# Substitutions in an antibody Fv against a DksA/TraR zinc finger protein

The target was a zinc finger DksA/TraR C4-type domain-containing protein from a Syntrophomonadaceae bacterium.

Target sequence (residues written without a prefix): MFYGASLQMRKQEIEKMIREKRELLMEAGAELSVFQPHADMAWELYDREKNQEIIELLEIELSRVNEALQKVADGKYGLCDACGGAIEEERLQRQINASLCHKCQEDQNNILH

Starting Fv (heavy chain H: and light chain L:, each numbered sequentially): VH: DVQLQESGPSLVKPSQTLSLTCSVTGDSIKSIAWSWIRKFPGNRLEYMGYVIYFGAANYNPSLKSRISITRDTSKNQYYLDLNSVTTEDTATYYCANDDRDYWGQGTLVTVSA VL: DIVLTQSPATLSVTPGNSVSLSCRASQSIRSYLHWYQQKSHESPRLLIKFADKLESGIPSRFSGSGSGTDFTLSINSVETEDFGMYFCQQVYSSNKTFGGGTKLEIK

In silico complex, binder last:
Amino acid sequence: MFYGASLQMRKQEIEKMIREKRELLMEAGAELSVFQPHADMAWELYDREKNQEIIELLEIELSRVNEALQKVADGKYGLCDACGGAIEEERLQRQINASLCHKCQEDQNNILH
Amino acid sequence: DVQLQESGPSLVKPSQTLSLTCSVTGDSIKSIAWSWIRKFPGNRLEYMGYVIYFGAANYNPSLKSRISITRDTSKNQYYLDLNSVTTEDTATYYCANDDRDYWGQGTLVTVSA
Amino acid sequence: DIVLTQSPATLSVTPGNSVSLSCRASQSIRSYLHWYQQKSHESPRLLIKFADKLESGIPSRFSGSGSGTDFTLSINSVETEDFGMYFCQQVYSSNKTFGGGTKLEIK
């Protein structure tokens, strides 16, 4: 329906969060090197590593949003790759780049066993 | 003031998919990472993974081929799907937020023929 | 994989006495260790972060120490509410391994 506009807003939100977290990491790094090189850094280093992990997850999700936007441009977003029917809206809310409807996904899982 | 509640079947047959829901009340899931942890008979705990607000997830490598953690922000819910279960997946399942020490009450899922 | 070995498996204590619980890691995890308490029919409760940082709202009779591979949770003057399971968790690697637990029970 209006997937393209919703996906564009989601893309912008993800990009904004990535920028904000990268800025936070740059500020924290500068403070550690200048003001407190020896202090209780274990939890600050842990927070940096966790924030970097979250940035990597956001970049993965951004890639999925871009794939979905390409499908919207191609007129194929929300259509099952196997049967051509509509993918359930609940599936798309959970997995933005879902390519199979529930039934076809179950059929694929059974074949792989 | 955050509350988490697990829901789903208490009995699942081998080879099926175990599907659980965590309902979050009193706050939004948008601000922090939300995880699944399970406790086996004999009191062994296993961290399963987490999902962030935008839907990307990080999984325990031992489960990566079978696990999916997803969310629906419109319902303030997140989900666990564990494929191809065996009796060794019998456990009490907790939804949790690691960073704020919020836990659900836990739900026992038995995998049996 | 990082293995956490907790000892003893069971610790019997009379209220008022002090105890120490051990957690040993199979490799150095620096200070990246948390301690949890779990009572019967309850969810885990975080006690200590990063080996020695007491969580807000946890009684001061709880303390943690250690780094590298050897970690200790100490309970000074055990109270009846302290009986239950205690778990350590490493947060050094992404699989966030838990120890096997120590049961603290009344003697």

All structures and binding effects here are computed predictions, not laboratory measurements.

## 1. H:A33L and H:A56L

The first candidate put leucine in place of H:A33, which had no consistent target contact, and H:A56, which rested on L57 from CDR-H2. It scored below the starting design, which remained the reference, the best design so far. No reliable binding pose emerged. Crowding was possible, but could not be traced to either leucine.

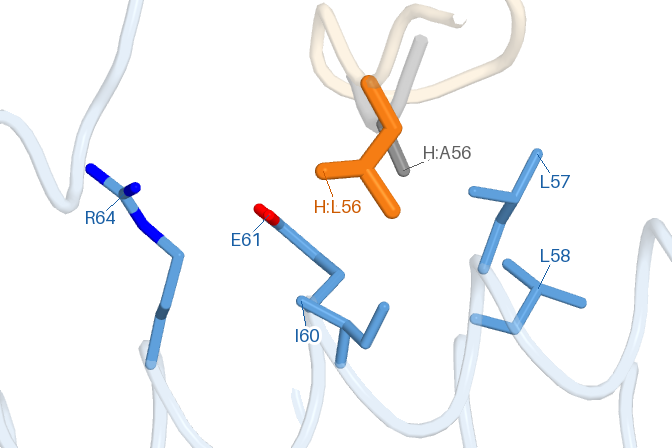
H:A56L is shown near target L57, L58 and E61, with the old side chain gray, the new one orange and target residues blue. These views use one predicted model apiece and draw its polar contacts as dashes; the description keeps to bonds found in a majority of the models.

## 2. H:Y50F and L:F50W

H:Y50 in CDR-H2 hydrogen-bonded to E53 and lay against E53 and L57, while L:F50 in CDR-L2 touched W43 and Y46. With phenylalanine and tryptophan in their respective places, predicted affinity decreased. The complex could not be modelled with confidence. Phenylalanine lacks the hydroxyl that can donate a hydrogen bond to glutamate, and tryptophan needs more room, so either could have been responsible.

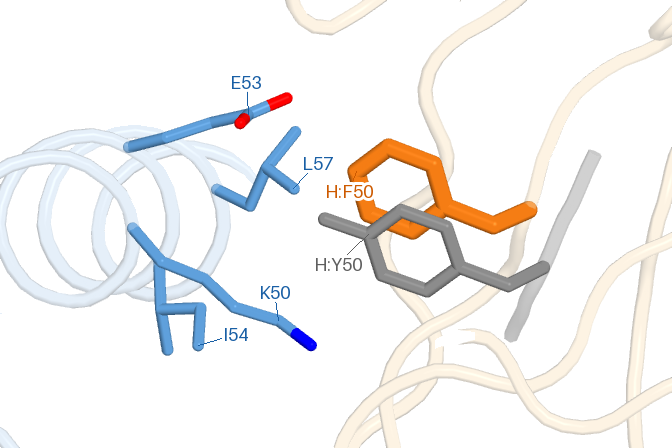
H:Y50F appears beside target K50, E53, I54 and L57.

## 3. H:Y50F and H:A56Y

This candidate removed the hydroxyl from H:Y50, the partner of E53, and swapped tyrosine for H:A56, which lay on L57. It underperformed the reference in silico by a wide margin, and its placement was uncertain. Both positions faced L57, so a lost hydrogen bond and an added ring may have disturbed the same patch.

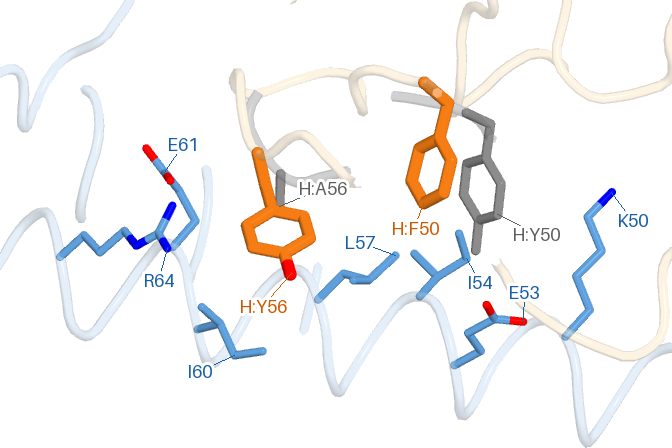
H:A56Y and H:Y50F are drawn with target E53, L57 and E61.

## 4. H:F54G and L:Y32T

H:F54 in CDR-H2 nestled against E13, I14, M17 and L58, with its backbone hydrogen-bonded to R10. L:Y32 in CDR-L1 covered A42 and Y46. Shrinking them to glycine and threonine gave a candidate that scored below the reference.

The glycine only grazed R10, I14 and E61, and the threonine scarcely reached A42 and Y46. H:Y50 stopped packing against E53, and H:R71 lost its hydrogen bond to the Q93 backbone. H:Y53 gained contact with M17 and H:D99 formed a salt bridge with K50, but these apparently did not repay the lost packing.

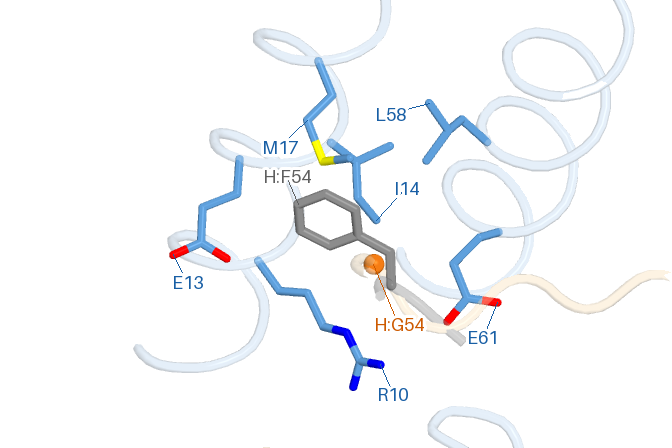
H:F54G is shown among target R10, E13, I14, M17 and L58.

## 5. H:F54N and H:A56W

Asparagine replaced H:F54 on the largely nonpolar patch around I14, M17 and L58, and tryptophan replaced H:A56 against L57. Predicted affinity decreased sharply, and no dependable pose was found. A polar amide is a poor match for greasy side chains, and an indole may not fit where a methyl group sat, but the two effects could not be separated.

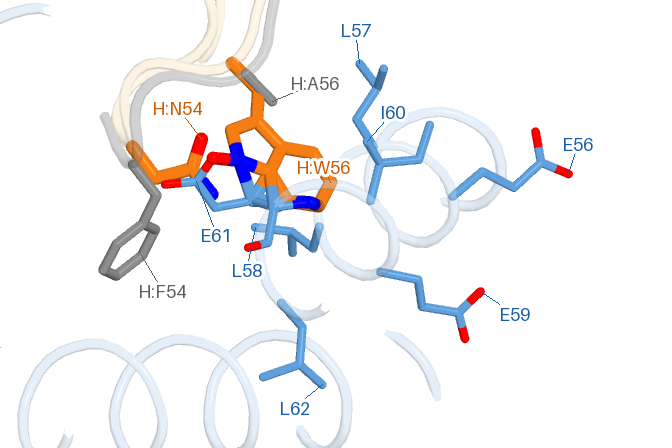
H:F54N and H:A56W appear with target L57, L58 and E61.

## 6. H:Y50L and H:I52T

These substitutions changed two CDR-H2 residues that met L57: H:Y50, which also bonded to E53, and H:I52, which also touched L58. The candidate scored far below the reference, without a trustworthy pose. Leucine cannot make tyrosine's side-chain hydrogen bond, and threonine is smaller and more polar than isoleucine, so both plausibly weakened the hold on this helix.

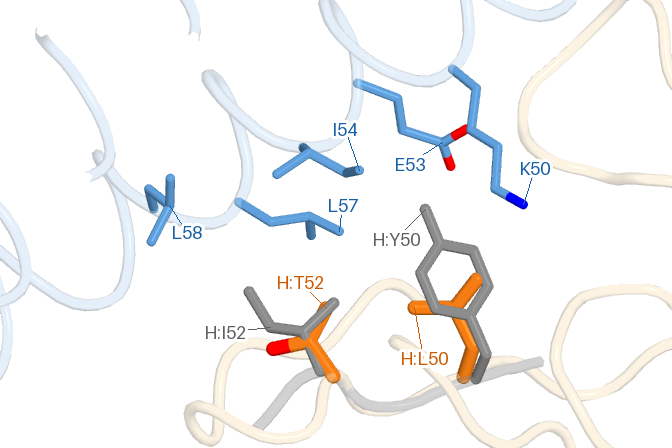
H:Y50L and H:I52T are drawn beside target E53, I54, L57 and L58.

## 7. H:I52V and H:F54R

H:I52, lying on L57 and L58, became valine, and H:F54, lying on E13, I14, M17 and L58, became arginine. The pair underperformed in silico, leaving the binding geometry unresolved. Valine may have left a gap, while arginine would have brought a charge to a mostly hydrophobic patch near the positive R10.

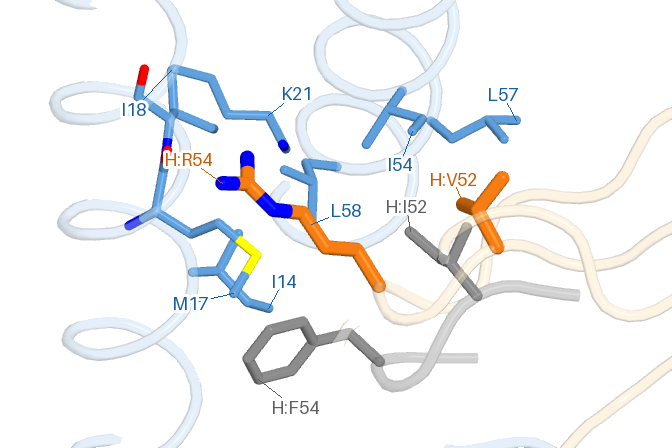
H:F54R and H:I52V are overlaid on the reference pose near target I14, M17, L57 and L58.

## 8. L:Y32L

Leucine alone replaced L:Y32, whose ring lay against A42 and Y46. Predicted affinity increased, and the candidate became the reference.

L:L32 held on to A42 but no longer packed against Y46, and the framework residue H:S84 lost its hydrogen bond to H113. These losses did not explain the gain. A medium-sized nonpolar side chain may simply have suited the surface at A42 better than a large ring.

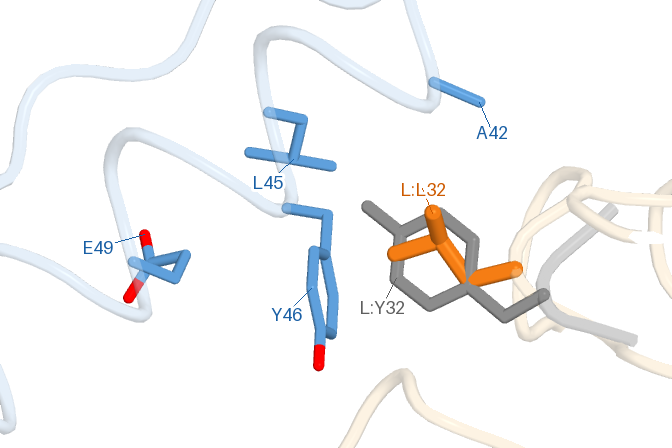
L:Y32L is shown with target A42, L45, Y46 and E49.

## 9. H:G55I and L:F50R

H:G55 in CDR-H2 only brushed E61 and R64, whereas L:F50 sat against W43 and Y46. Changing them to isoleucine and arginine sent predicted affinity steeply down, with no credible pose. A branched hydrophobe could have strained the loop beside two charged residues, and arginine could have spoiled the aromatic packing.

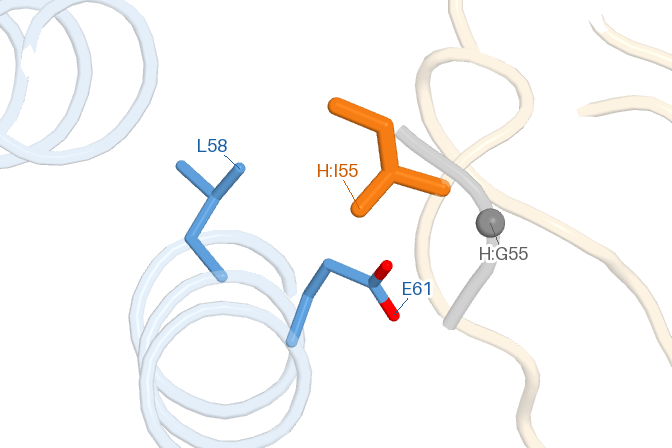
H:G55I is overlaid on the reference pose beside target L58 and E61.

## 10. H:A56H and L:R30V

Histidine took the place of H:A56 on L57, and valine that of L:R30, which in this reference leaned on L45 from CDR-L1. The candidate scored well below the reference and could not be placed reliably. A larger residue at H:56 again accompanied a loss, although the short valine might also have failed to reach L45.

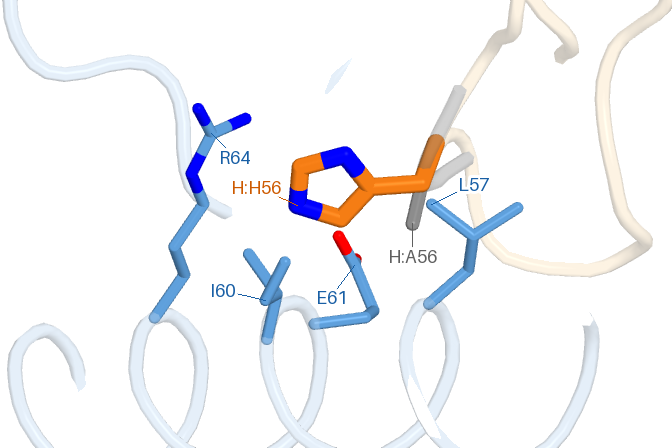
H:A56H appears near target L57, I60, E61 and R64.

## 11. H:F54L and L:S31A

In the reference, H:F54 touched E13, I14, M17 and L58, and L:S31 in CDR-L1 skimmed A42. With leucine and alanine at these positions, the candidate outperformed the reference in silico, and both substitutions were carried forward.

H:L54 kept the ring's packing partners and restored the backbone hydrogen bond to R10, while neighboring H:Y53 settled against M17. L:A31 still made only glancing contact with A42. Leucine may have preserved the hydrophobic contact while making room for H:Y53, though a contribution from alanine could not be excluded.

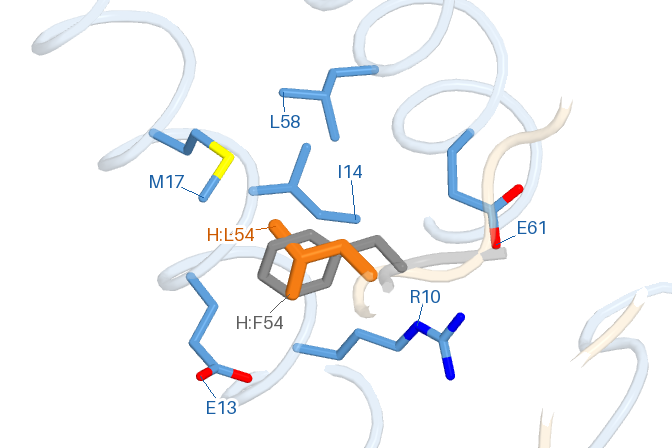
H:F54L is drawn among target R10, E13, I14, M17 and L58.

## 12. H:I32D and H:A56L

H:I32 in CDR-H1, loosely touching M17, K21 and I54, became aspartate, and H:A56 on L57 became leucine. Predicted affinity decreased.

The aspartate found no lasting partner, despite the nearby K21. H:L56 spread over L57, L58 and E61, but H:I52 shifted from L58 to I54, and H:L54 lost I14 and L58. L:K96 gained a hydrogen bond to Y46. The new leucine seemed to take contacts at its neighbors' expense, although the aspartate may also have been costly.

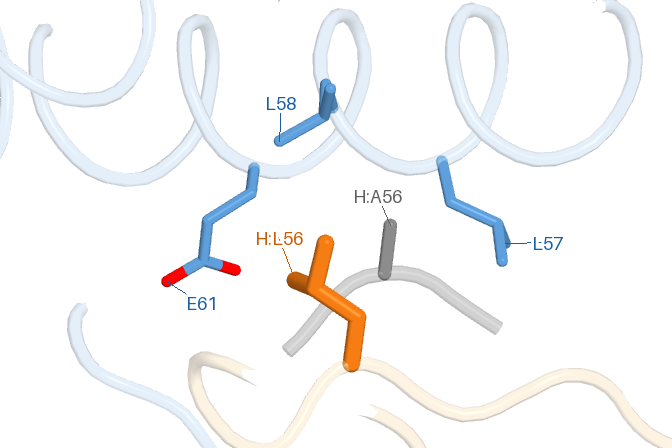
H:A56L is shown beside target L57, L58 and E61.

## 13. L:Y92K

Lysine replaced L:Y92, a CDR-L3 residue with no persistent target contact. The candidate scored about level with the reference and was not kept. The lysine did not engage the target either, which probably explained why so different a side chain mattered so little.

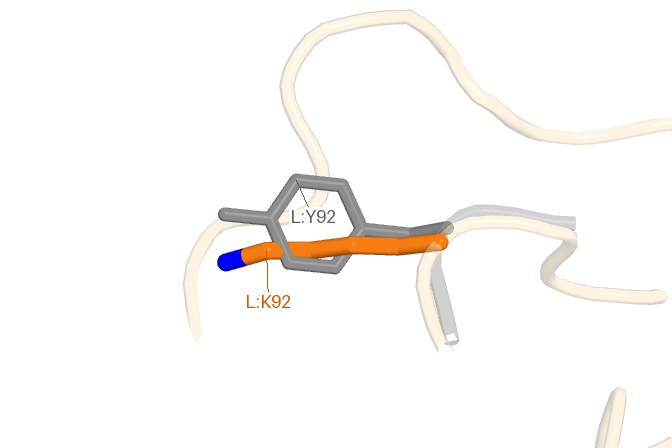
L:Y92K is shown with no target residue close enough to be drawn.

## 14. H:K30T and H:L54F

Threonine replaced H:K30, which made no regular contact from CDR-H1. H:L54, bonded through its backbone to R10 and touching E13, I14, M17 and L58, reverted to phenylalanine. This candidate underperformed the reference in silico.

The phenylalanine retained those contacts and the threonine made none, but H:Y53 lost M17. This mirrored candidate 11 and supported the idea that leucine left more room for its neighbor, though neither comparison changed H:54 alone.

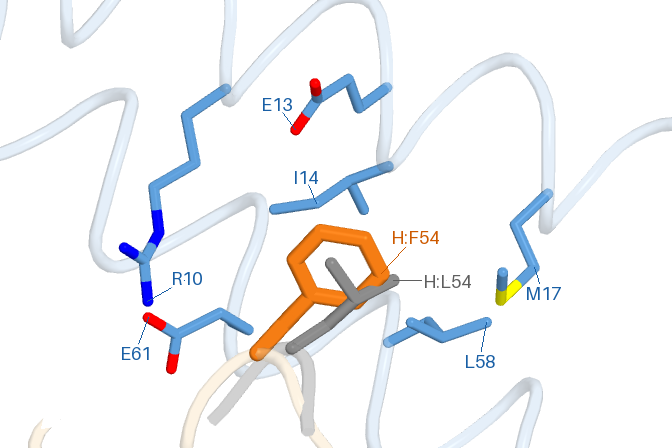
H:L54F appears among target R10, E13, I14, M17 and L58.

## 15. H:A56L and H:N58Y

H:A56 and H:N58 both touched L57 from CDR-H2, and the asparagine also hydrogen-bonded to E53. Replacing them with leucine and tyrosine produced a large decrease in predicted affinity.

H:Y58 lay against E53 but made neither the hydrogen bond nor the L57 contact. H:L56 again covered L57, L58 and E61, while H:I52 moved to I54 and both it and H:L54 lost L58. Framework H:T70 also parted from R94. The repeated rearrangement pointed to crowding by H:L56, perhaps compounded by the missing bond to E53.

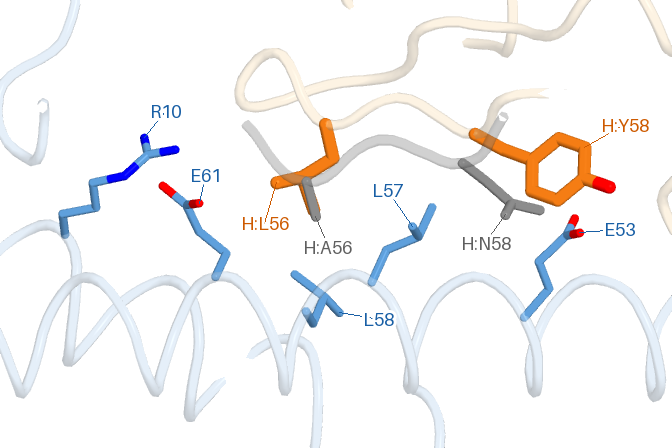
H:A56L and H:N58Y are drawn with target E53, L57, L58 and E61.

## 16. H:Y50N

The only substitution here was asparagine for H:Y50, which bonded to E53 and packed against E53 and L57. The candidate scored far below the reference.

H:N50 made no stable target contact. The H:R71 bond to the Q93 backbone and the L:R30 contact with L45 disappeared, while H:N83 gained a hydrogen bond to N109. Asparagine can donate hydrogen bonds but was probably too short to reach. Together with the phenylalanine and leucine variants, this suggested that the position needed both tyrosine's ring and its hydroxyl.

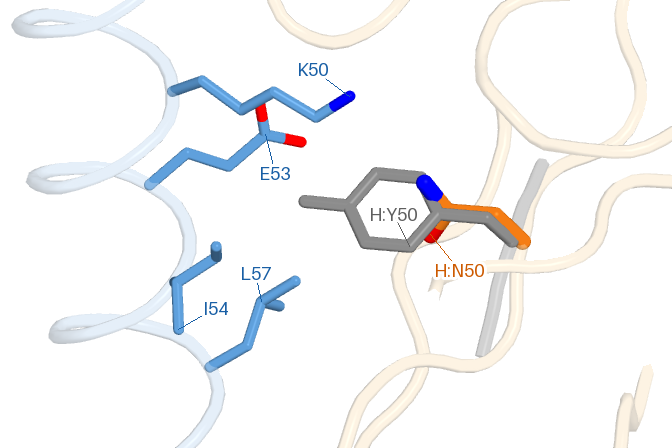
H:Y50N is shown near target K50, E53, I54 and L57.

## 17. H:I52R and H:A56H

Arginine replaced H:I52, which now rested on L58, and histidine replaced H:A56 on L57. In silico, the candidate underperformed badly, and no convincing pose was obtained. Two larger, more polar side chains were probably ill suited to the target's adjacent leucines, though their separate costs were unknown.

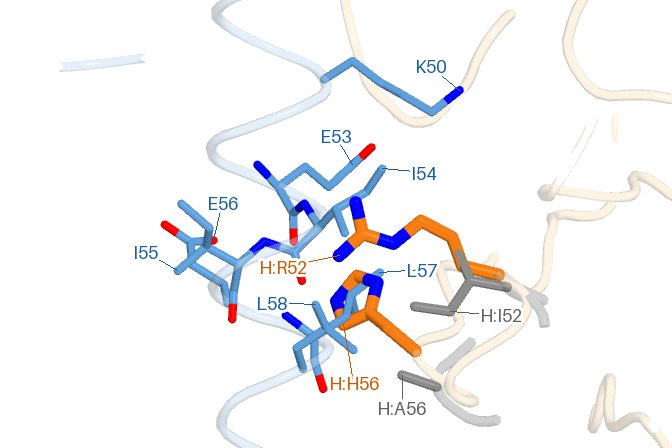
H:I52R and H:A56H are overlaid on the reference pose near target I54, L57 and L58.

## 18. H:G55S and L:S94Y

H:G55, in faint contact with R10 and E61, became serine, and L:S94 in CDR-L3, just reaching E53, became tyrosine. Predicted affinity increased, and both substitutions entered the reference.

H:S55 hydrogen-bonded to E61 and R64 through both side chain and backbone, and L:Y94 packed against E53. H:I32 gained K21, H:I52 gained I54 and H:Y53 gained E13, while H:L54 gave up I14, M17 and its backbone bond to R10. A small hydroxyl, able to donate and accept hydrogen bonds, plausibly suited the oppositely charged E61 and R64, but the tyrosine may have shared the credit.

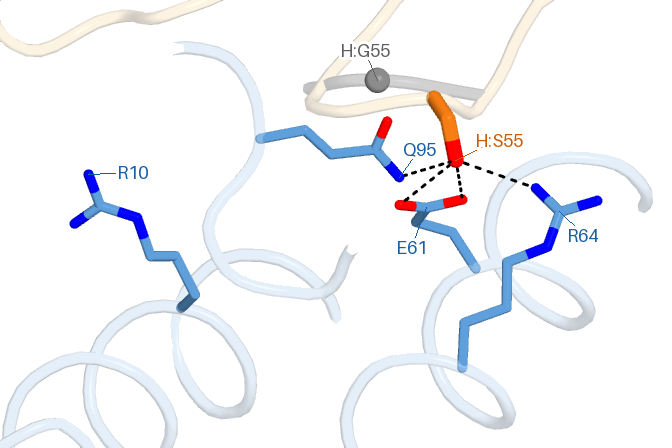
H:G55S is drawn with target R10, E61, R64 and Q95.

## The best design and what the target favored

Candidate 18 was the best overall, carrying H:F54L, H:G55S, L:S31A, L:Y32L and L:S94Y. It scored far above the starting design, with a confidently predicted interface.

Final sequence: VH: DVQLQESGPSLVKPSQTLSLTCSVTGDSIKSIAWSWIRKFPGNRLEYMGYVIYLSAANYNPSLKSRISITRDTSKNQYYLDLNSVTTEDTATYYCANDDRDYWGQGTLVTVSA VL: DIVLTQSPATLSVTPGNSVSLSCRASQSIRALLHWYQQKSHESPRLLIKFADKLESGIPSRFSGSGSGTDFTLSINSVETEDFGMYFCQQVYSYNKTFGGGTKLEIK

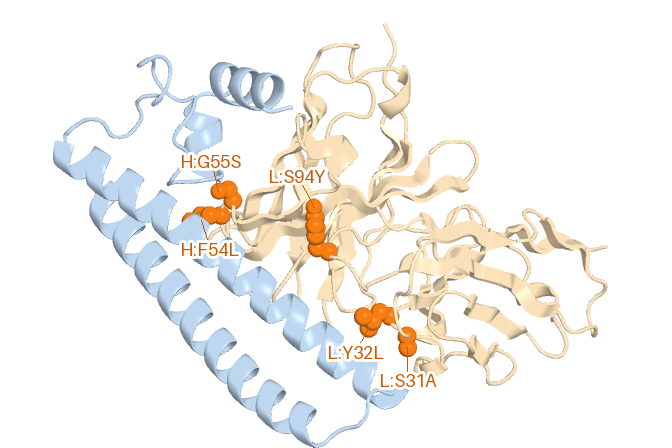
The whole final complex shows the target in pale blue and the binder in pale orange, with side chains that differ from the start as orange spheres.

The predictions favored a close fit between CDR-H2 and the helical surface running from E53 to R64. Tyrosine at H:50 had the clearest support, and together with asparagine at H:58 it hydrogen-bonded to E53 while covering L57. Isoleucine suited H:52 against I54 and L58, and alanine suited H:56 against L57. The best design also placed a small polar serine at H:55 by E61 and R64, and tyrosine at L:94 against E53. Leucine was preferred at H:54, where it ended up against R10 and E61 while H:Y53 covered E13, I14 and M17.

On the light chain, the models favored leucine at L:32 against A42 and retained phenylalanine at L:50 against A42, W43 and Y46. Salt bridges joined L:K53 to D40, H:D98 and H:D99 to K50, and H:D81 to R94, though no substitution tested them.

The changes to avoid, according to the predictions, were replacing H:Y50, enlarging H:A56, shrinking or charging H:I52, and putting glycine or a polar residue at H:54. Apart from H:Y50N, these warnings came from paired substitutions, so they were consistent patterns and less certain for any single residue.